Researcher: A glycine lies among the glutamates of a helix on our target, nitrogen regulatory protein P-II, and a nanobody is modelled against that stretch.

The target sequence is: MKLVVTIVQDKDSNRLSNAFIESDIRATKLSSTGGFLRSGNTTFLIGIEDERVEEVLGIIKEVSKKRSEYVTPSVNVDSPIEATSTYPIEVEVGGATVFVLPVEQFLHF

The starting nanobody is: QLQLVESGGGLVQAGGSMRLSCAASRNVKRIPMGWHRQAPGKQRELVAKIVGKLLNYADSVKGRFTISRDNTKNTVYLQMNSLKVEDTAVYYCAAEEFTTLVTYWGQGTQVTVSS

Structure prediction before any mutation:
């Protein structure tokens, strides 16, 4: 048995959670609510059989891979700059940190 | 050790369809699998990937290509519809083993789309 610990950007956390559910993978999300409004990360704990570690890592990589996204700035009636900026802005998102740990004991009372 | 063997390539007219197959030497149900292609003089690029139930496609093939898997046959398919001359390439099957950082590749199969 392995414990997979992954740290992903918050904007990927829902997609990653849904992907785990669809693949029948139990994952515990550790929300970093203590960061208040920080541009934050979400940590998942995934206890998994050795034979499924590759699947878990594959899902994490695919959901959190670095890519470009286009975001449209919000219109703010108090700012004249937003009246002239109608184009989406391209930003880079993604990335994950992953630890794969051996589990010495797993107990459930 | 994992061996991958592609088949199903050949010559097809633009607008046509073709299905590629990738037979694996062992069970690949838990392994990320994908198709890449390399046109003459260009870098190898991802076409489609399947990981568990997740599917991912290159923008250039979305809506035209479909990746699928038959785990009972250890086989991954690429259904290619509405083929364009720009799809002409050698198509490679790949399996990614992240814990060892090894990617397994097939020998490739030529797909040629004529106008």
């Amino acid at each position: 048995m392995k414990l997979v610990v992954t740290i992903v950007q918050d904007k990927d956390s829902n997609r990653l959670s849904n992907a785990f559910i669809e693949s029948d993978i139990r994952a515990t999300k550790l929300s970093s609510t203590g960061g208040f409004l920080r541009s934050g990360n979400t940590t998942f704990l995934i206890g998994i059989e050795d034979e499924r570690v590759e699947e878990v890592l594959g899902i994490i990589k695919e959901v959190s891979k670095k890519r470009s996204e286009y975001v449209t700035p919000s219109v703010n009636v108090d700012s004249p700059i937003e009246a002239t900026s109608t184009y989406p802005i391209e930003v880079e998102v993604g990335g994950a940190t992953v630890f794969v740990l051996p589990v010495e004991q797993f107990l459930h009372f | 050790q994992l061996q991958l063997v592609e088949s199903g390539g050949g010559l097809v007219q633009a607008g046509g369809s073709m299905r590629l197959s990738c037979a694996a030497s062992r069970n690949v149900k838990r392994i990320p699998m994908g198709w890449h292609r390399q046109a003459p003089g260009k870098q190898r690029e991802l076409v489609a990937k399947i990981v568990g139930k997740l599917l991912n496609y290159a923008d250039s093939v979305k809506g035209r290509f479909t990746i699928s898997r038959d785990n009972t046959k250890n086989t991954v398919y690429l259904q290619m519809n509405s083929l364009k001359v720009e799809d002409t390439a050698v198509y490679y099957c790949a399996a990614e083993e992240f814990t060892t950082l090894v990617t397994y590749w097939g020998q490739g199969t030529q797909v040629t789309v004529s106008s």

How do they meet?

Modeller: Nothing here is measured in a lab; structures and outcomes alike are computed. Numbering is sequential along each chain, with no antibody scheme. Binder V51, in CDR2, rests on that glycine, target G58, and its neighbour I59. CDR1 meets target R52 and E55, while CDR3 reaches from target E54 to K61. Each round makes one substitution in the current lead, the best binder so far.

Researcher: Is the T99S variant predicted to bind more strongly?

Modeller: No, it appears comparable. In CDR3, serine keeps both the backbone and side-chain hydrogen bonds to target E54. Threonine's packing against that glutamate is lost, so its methyl group seems dispensable. The lead keeps T99.

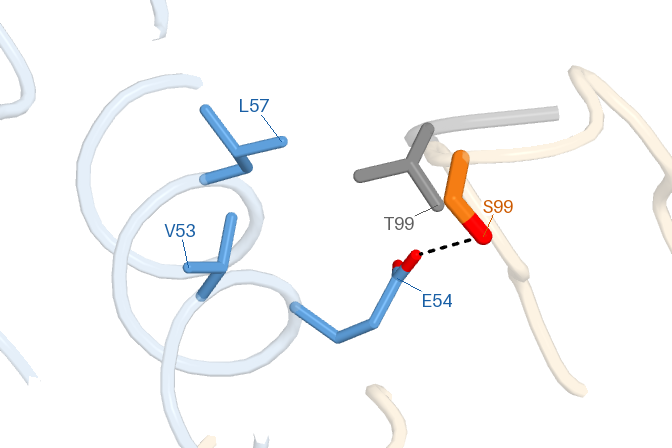
T99S is shown with the old side chain gray, the new one orange, and target V53, E54 and L57 blue. Throughout, dashed lines are the polar contacts of just the one model drawn; the text goes by what most predictions agree on, which may be fewer bonds.

Researcher: Which direction does predicted binding move with N56L?

Modeller: Nowhere; it stays flat. This CDR2 asparagine touches target E62 and hydrogen-bonds to it, whereas leucine only touches it. E62 also loses contact with binder L54 and now sits near the similarly charged binder E96, at no evident net cost.

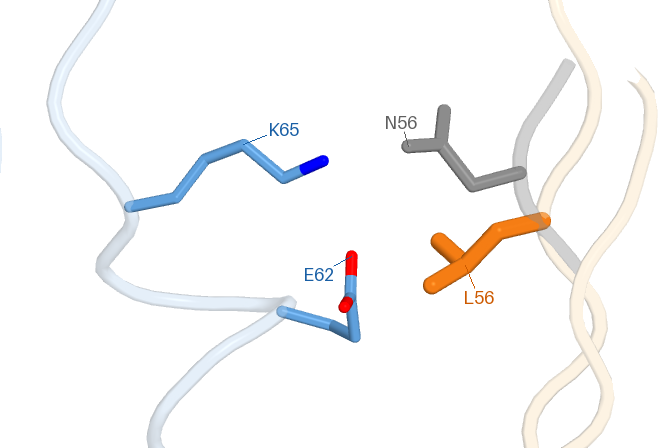
N56L is shown beside target E62 and K65.

Researcher: Tell me plainly whether N56Y helps or harms binding.

Modeller: Neither, really, in the prediction. Tyrosine also lies against target E62 without the hydrogen bond. Binder K53 gains a salt bridge to target D24, and binder L54 trades target E62 for E22, so gains and losses may cancel.

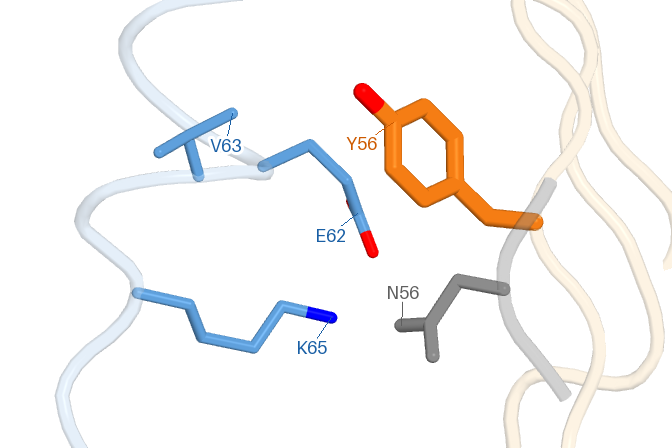
N56Y is shown with target E62, V63 and K65.

Researcher: Is N56R expected to strengthen binding?

Modeller: No, it looks much the same. Arginine gives up the contacts with target E62 and brings its positive charge near target R15. The position seems tolerant, and N56 stays.

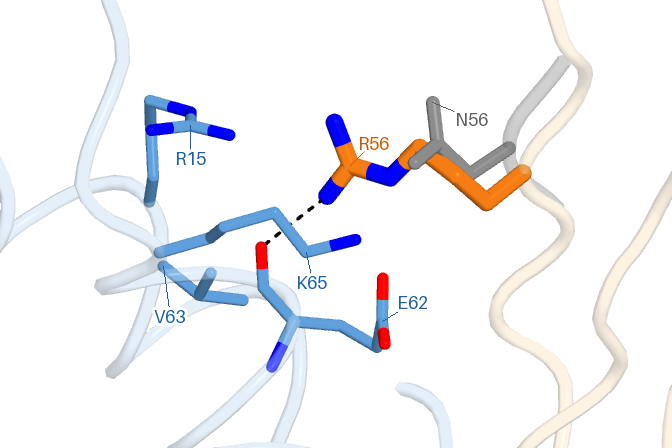
N56R appears with target R15, E62, V63 and K65.

Researcher: Where does E97S take predicted binding?

Modeller: It stays level. In CDR3, serine replaces a negative charge near target E54 with a hydrogen bond to it. That sounds favorable, but binder T99 stops packing against E54, perhaps offsetting the gain. The lead is unchanged.

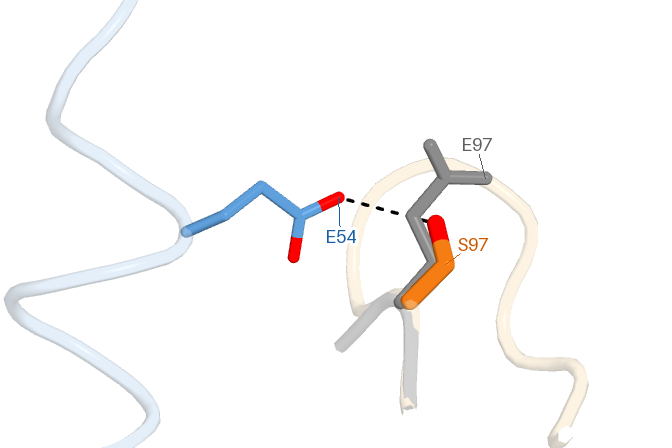
E97S is shown next to target E54.

Researcher: Does V51Y help or harm?

Modeller: It harms predicted binding greatly. Valine fits against target G58 and I59, while the tyrosine variant cannot be placed reliably. Glycine has no side chain and lets the binder come close, probably too close for an aromatic ring.

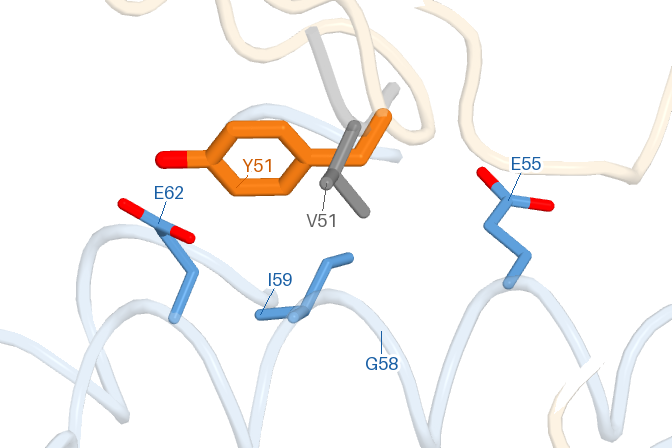
V51Y is shown with target E55, G58, I59 and E62.

Researcher: Is the V51L variant predicted to bind more strongly?

Modeller: No, it appears to bind more weakly. Leucine is hydrophobic like valine but reaches farther, which may crowd target G58 and I59. Its pose is too uncertain to confirm that.

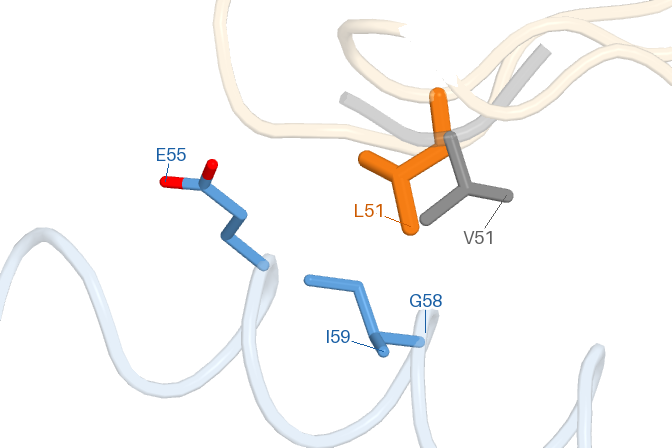
V51L appears beside target E55, G58 and I59.

Researcher: Which way does computed binding go with V51K?

Modeller: Sharply downward, and no dependable pose emerges. Lysine would put a long, charged side chain where valine makes a compact, nonpolar contact with the target helix. The lead keeps V51.

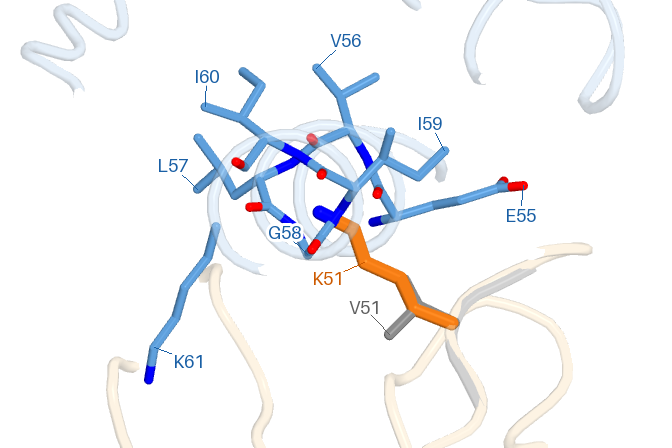
V51K, laid onto the earlier design's pose, is shown with target residues E55 through K61.

Researcher: Tell me whether L54E helps or harms.

Modeller: It harms predicted binding. This CDR2 leucine leans on target I59 and E62. Glutamate plausibly suits neither a hydrophobic neighbour nor an acidic one, though the variant's placement is unresolved. L54 stays.

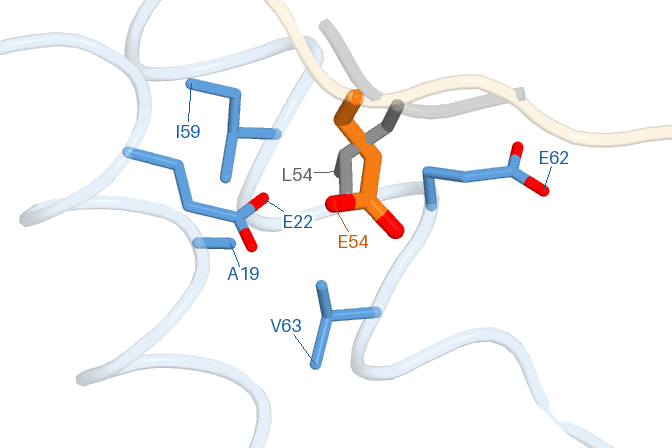
L54E is shown among target A19, E22, I59, E62 and V63.

Researcher: Is R30Y predicted to strengthen binding?

Modeller: Yes, by a large margin. In CDR1, arginine forms a salt bridge with target E55 but sits near positively charged target R52. Tyrosine retains the packing on both and the backbone-to-backbone hydrogen bond with E55, and also reaches target E51. Binder I31 now touches target E54. Less repulsion and broader packing probably outweigh the lost salt bridge. This variant becomes the current lead.

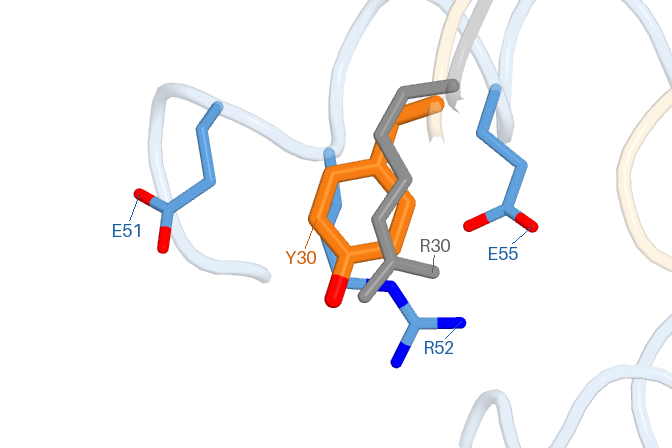
R30Y is shown with target E51, R52 and E55.

Researcher: Which direction does predicted binding move with G52N?

Modeller: Downward. This CDR2 glycine only grazes target S23 and E55. Asparagine presses against both and hydrogen-bonds to E55, but binder K53 loses its backbone hydrogen bond to S23. The added side chain may disturb the loop's fit, and G52 stays.

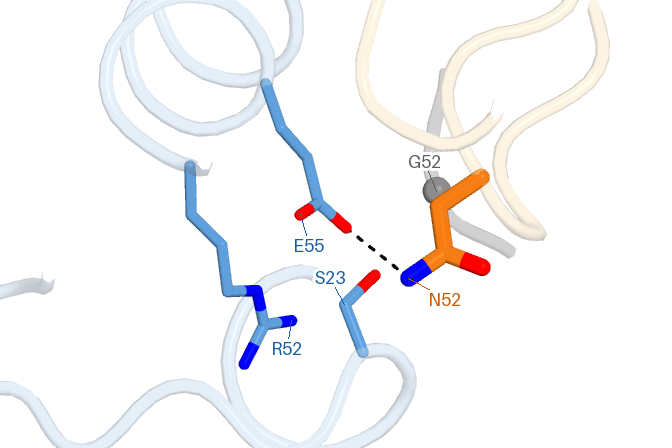
G52N appears with target S23, R52 and E55.

Researcher: Plainly, does P32L help or harm?

Modeller: It helps, according to the prediction. Proline in CDR1 touches target E54, whereas leucine lies against target G58 and E62, and binder N56 stops packing on E62. Leucine may cover the exposed helix surface at the glycine better. P32L joins R30Y in the current lead.

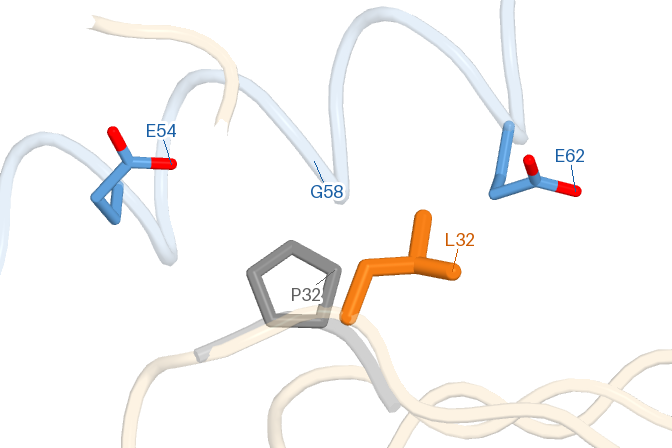
P32L is shown beside target E54, G58 and E62.

Researcher: Is the L54T variant expected to bind more strongly?

Modeller: No, it appears comparable. In this lead, leucine rests only on target E62, and threonine just brushes target A19, I59, E62 and V63. Close packing seems optional here, suggesting that glutamate's trouble was its charge, although that round used an earlier lead. L54 remains.

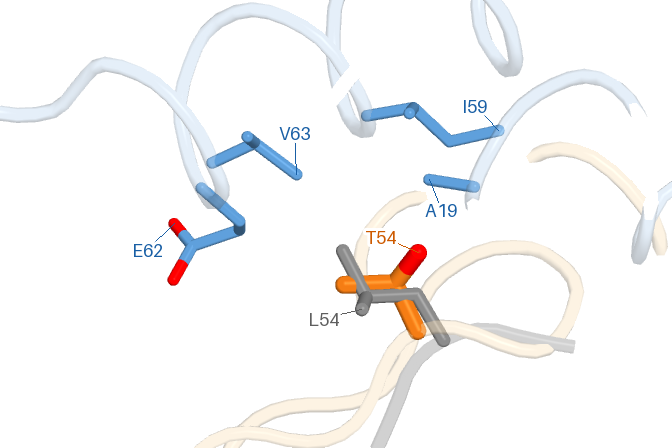
L54T is shown among target A19, I59, E62 and V63.

Researcher: Where does modelled binding go with V51M?

Modeller: Far downward. Valine in the current lead nestles against target E55, G58 and I59, while the methionine variant has no trustworthy placement. Even a flexible, nonpolar side chain seems too long here.

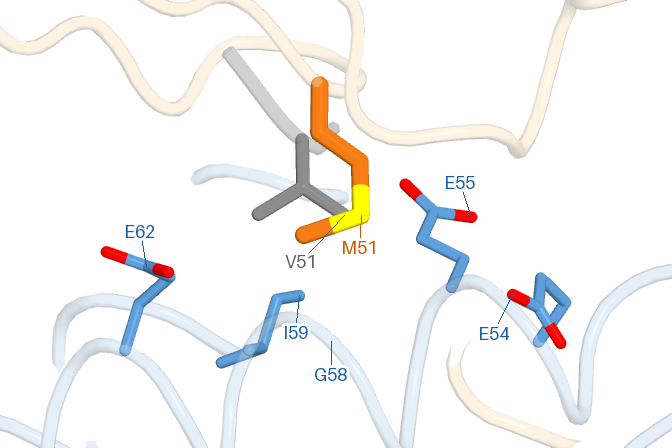
V51M appears with target E54, E55, G58, I59 and E62.

Researcher: Does V51I help binding or harm it?

Modeller: It is predicted to harm it. Isoleucine shares valine's branching near the backbone and still touches target E55, G58 and I59, so the contacts alone do not explain the drop. Its extra carbon may strain a tight fit.

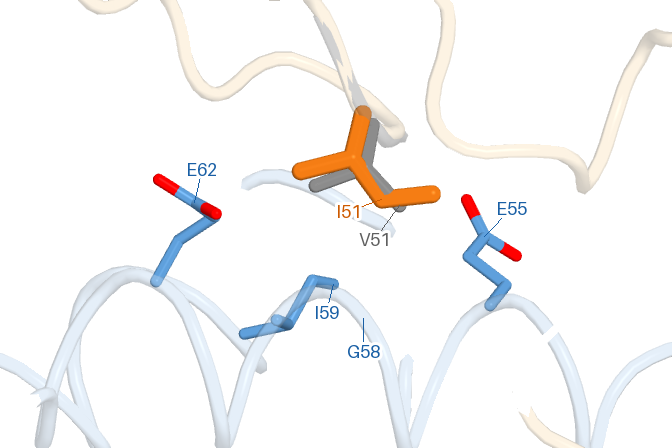
V51I is shown beside target E55, G58, I59 and E62.

Researcher: Is the V51F variant predicted to bind more strongly?

Modeller: No, far more weakly. Valine's seat on the helix gives way to an uncertain pose. Phenylalanine lacks tyrosine's hydroxyl yet also fares very poorly, which points to bulk as the likely problem. V51 is retained.

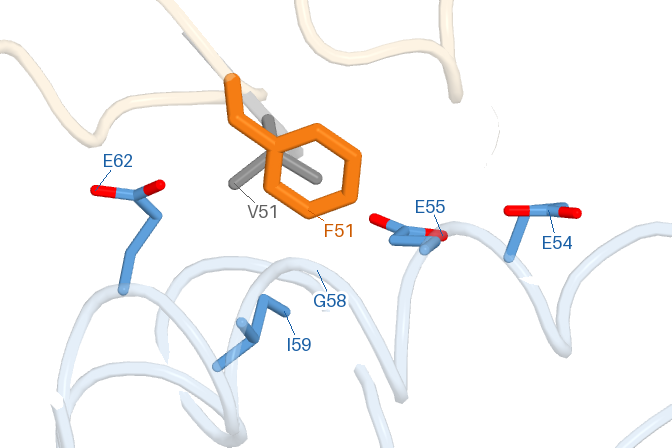
V51F is shown with target E54, E55, G58, I59 and E62.

Researcher: Which direction does predicted binding move with F98L?

Modeller: Upward. In CDR3, leucine keeps the backbone hydrogen bond to target E54 and the packing on target L57 and K61, but no longer touches target G58. The contacts offer no clear reason for the gain, though a smaller side chain might leave binder L32 more room at G58. F98L is carried forward.

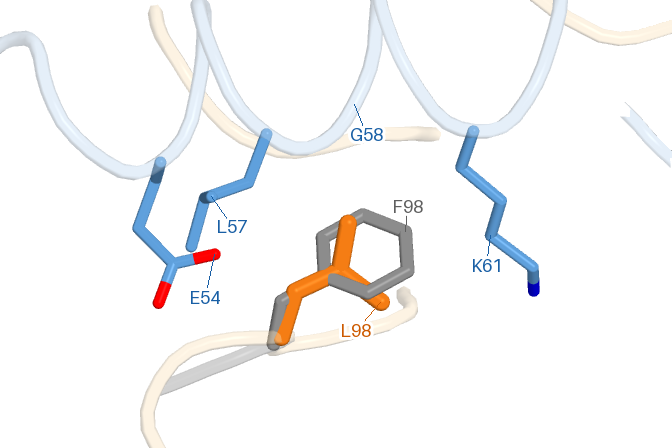
F98L appears beside target E54, L57, G58 and K61.

Researcher: Which design ranks highest overall?

Modeller: The one combining R30Y, P32L and F98L. Its interface is confidently modelled, and its predicted binding is far better than the starting nanobody's.

Its sequence is: QLQLVESGGGLVQAGGSMRLSCAASRNVKYILMGWHRQAPGKQRELVAKIVGKLLNYADSVKGRFTISRDNTKNTVYLQMNSLKVEDTAVYYCAAEELTTLVTYWGQGTQVTVSS

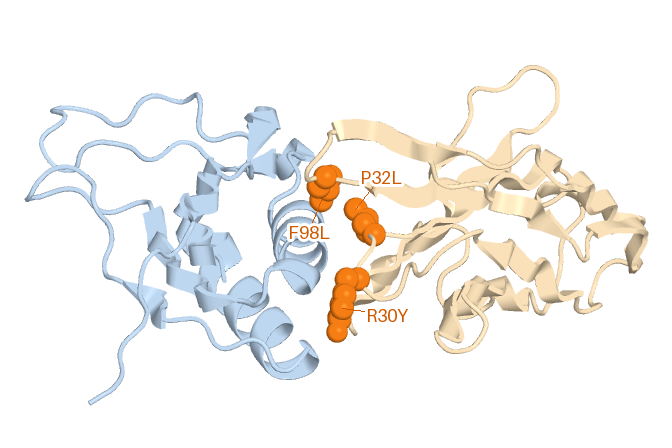
The whole final complex shows the target in pale blue and the binder in pale orange, with side chains that differ from the start as orange spheres.

Researcher: What does this target want from a binder?

Modeller: The predictions favor closely fitted, uncharged side chains along its helix, despite the many charges there. Binder position 51 is the most demanding one tried, preferring valine against target G58 and I59 to every larger replacement. Around it, they favor tyrosine at binder position 30 across target E51, R52 and E55, leucine at 32 over target G58 and E62, and leucine at 98 against target L57 and K61.

Salt bridges from binder K49 to target E62 and from binder E96 to target K61 persist, though no round tests their worth. Binder positions 56, 97 and 99 accept the alternatives tried without a predicted gain, and 54 accepts threonine. The predictions favor avoiding glutamate at binder position 54, asparagine in place of glycine at 52, and above all extra bulk at 51.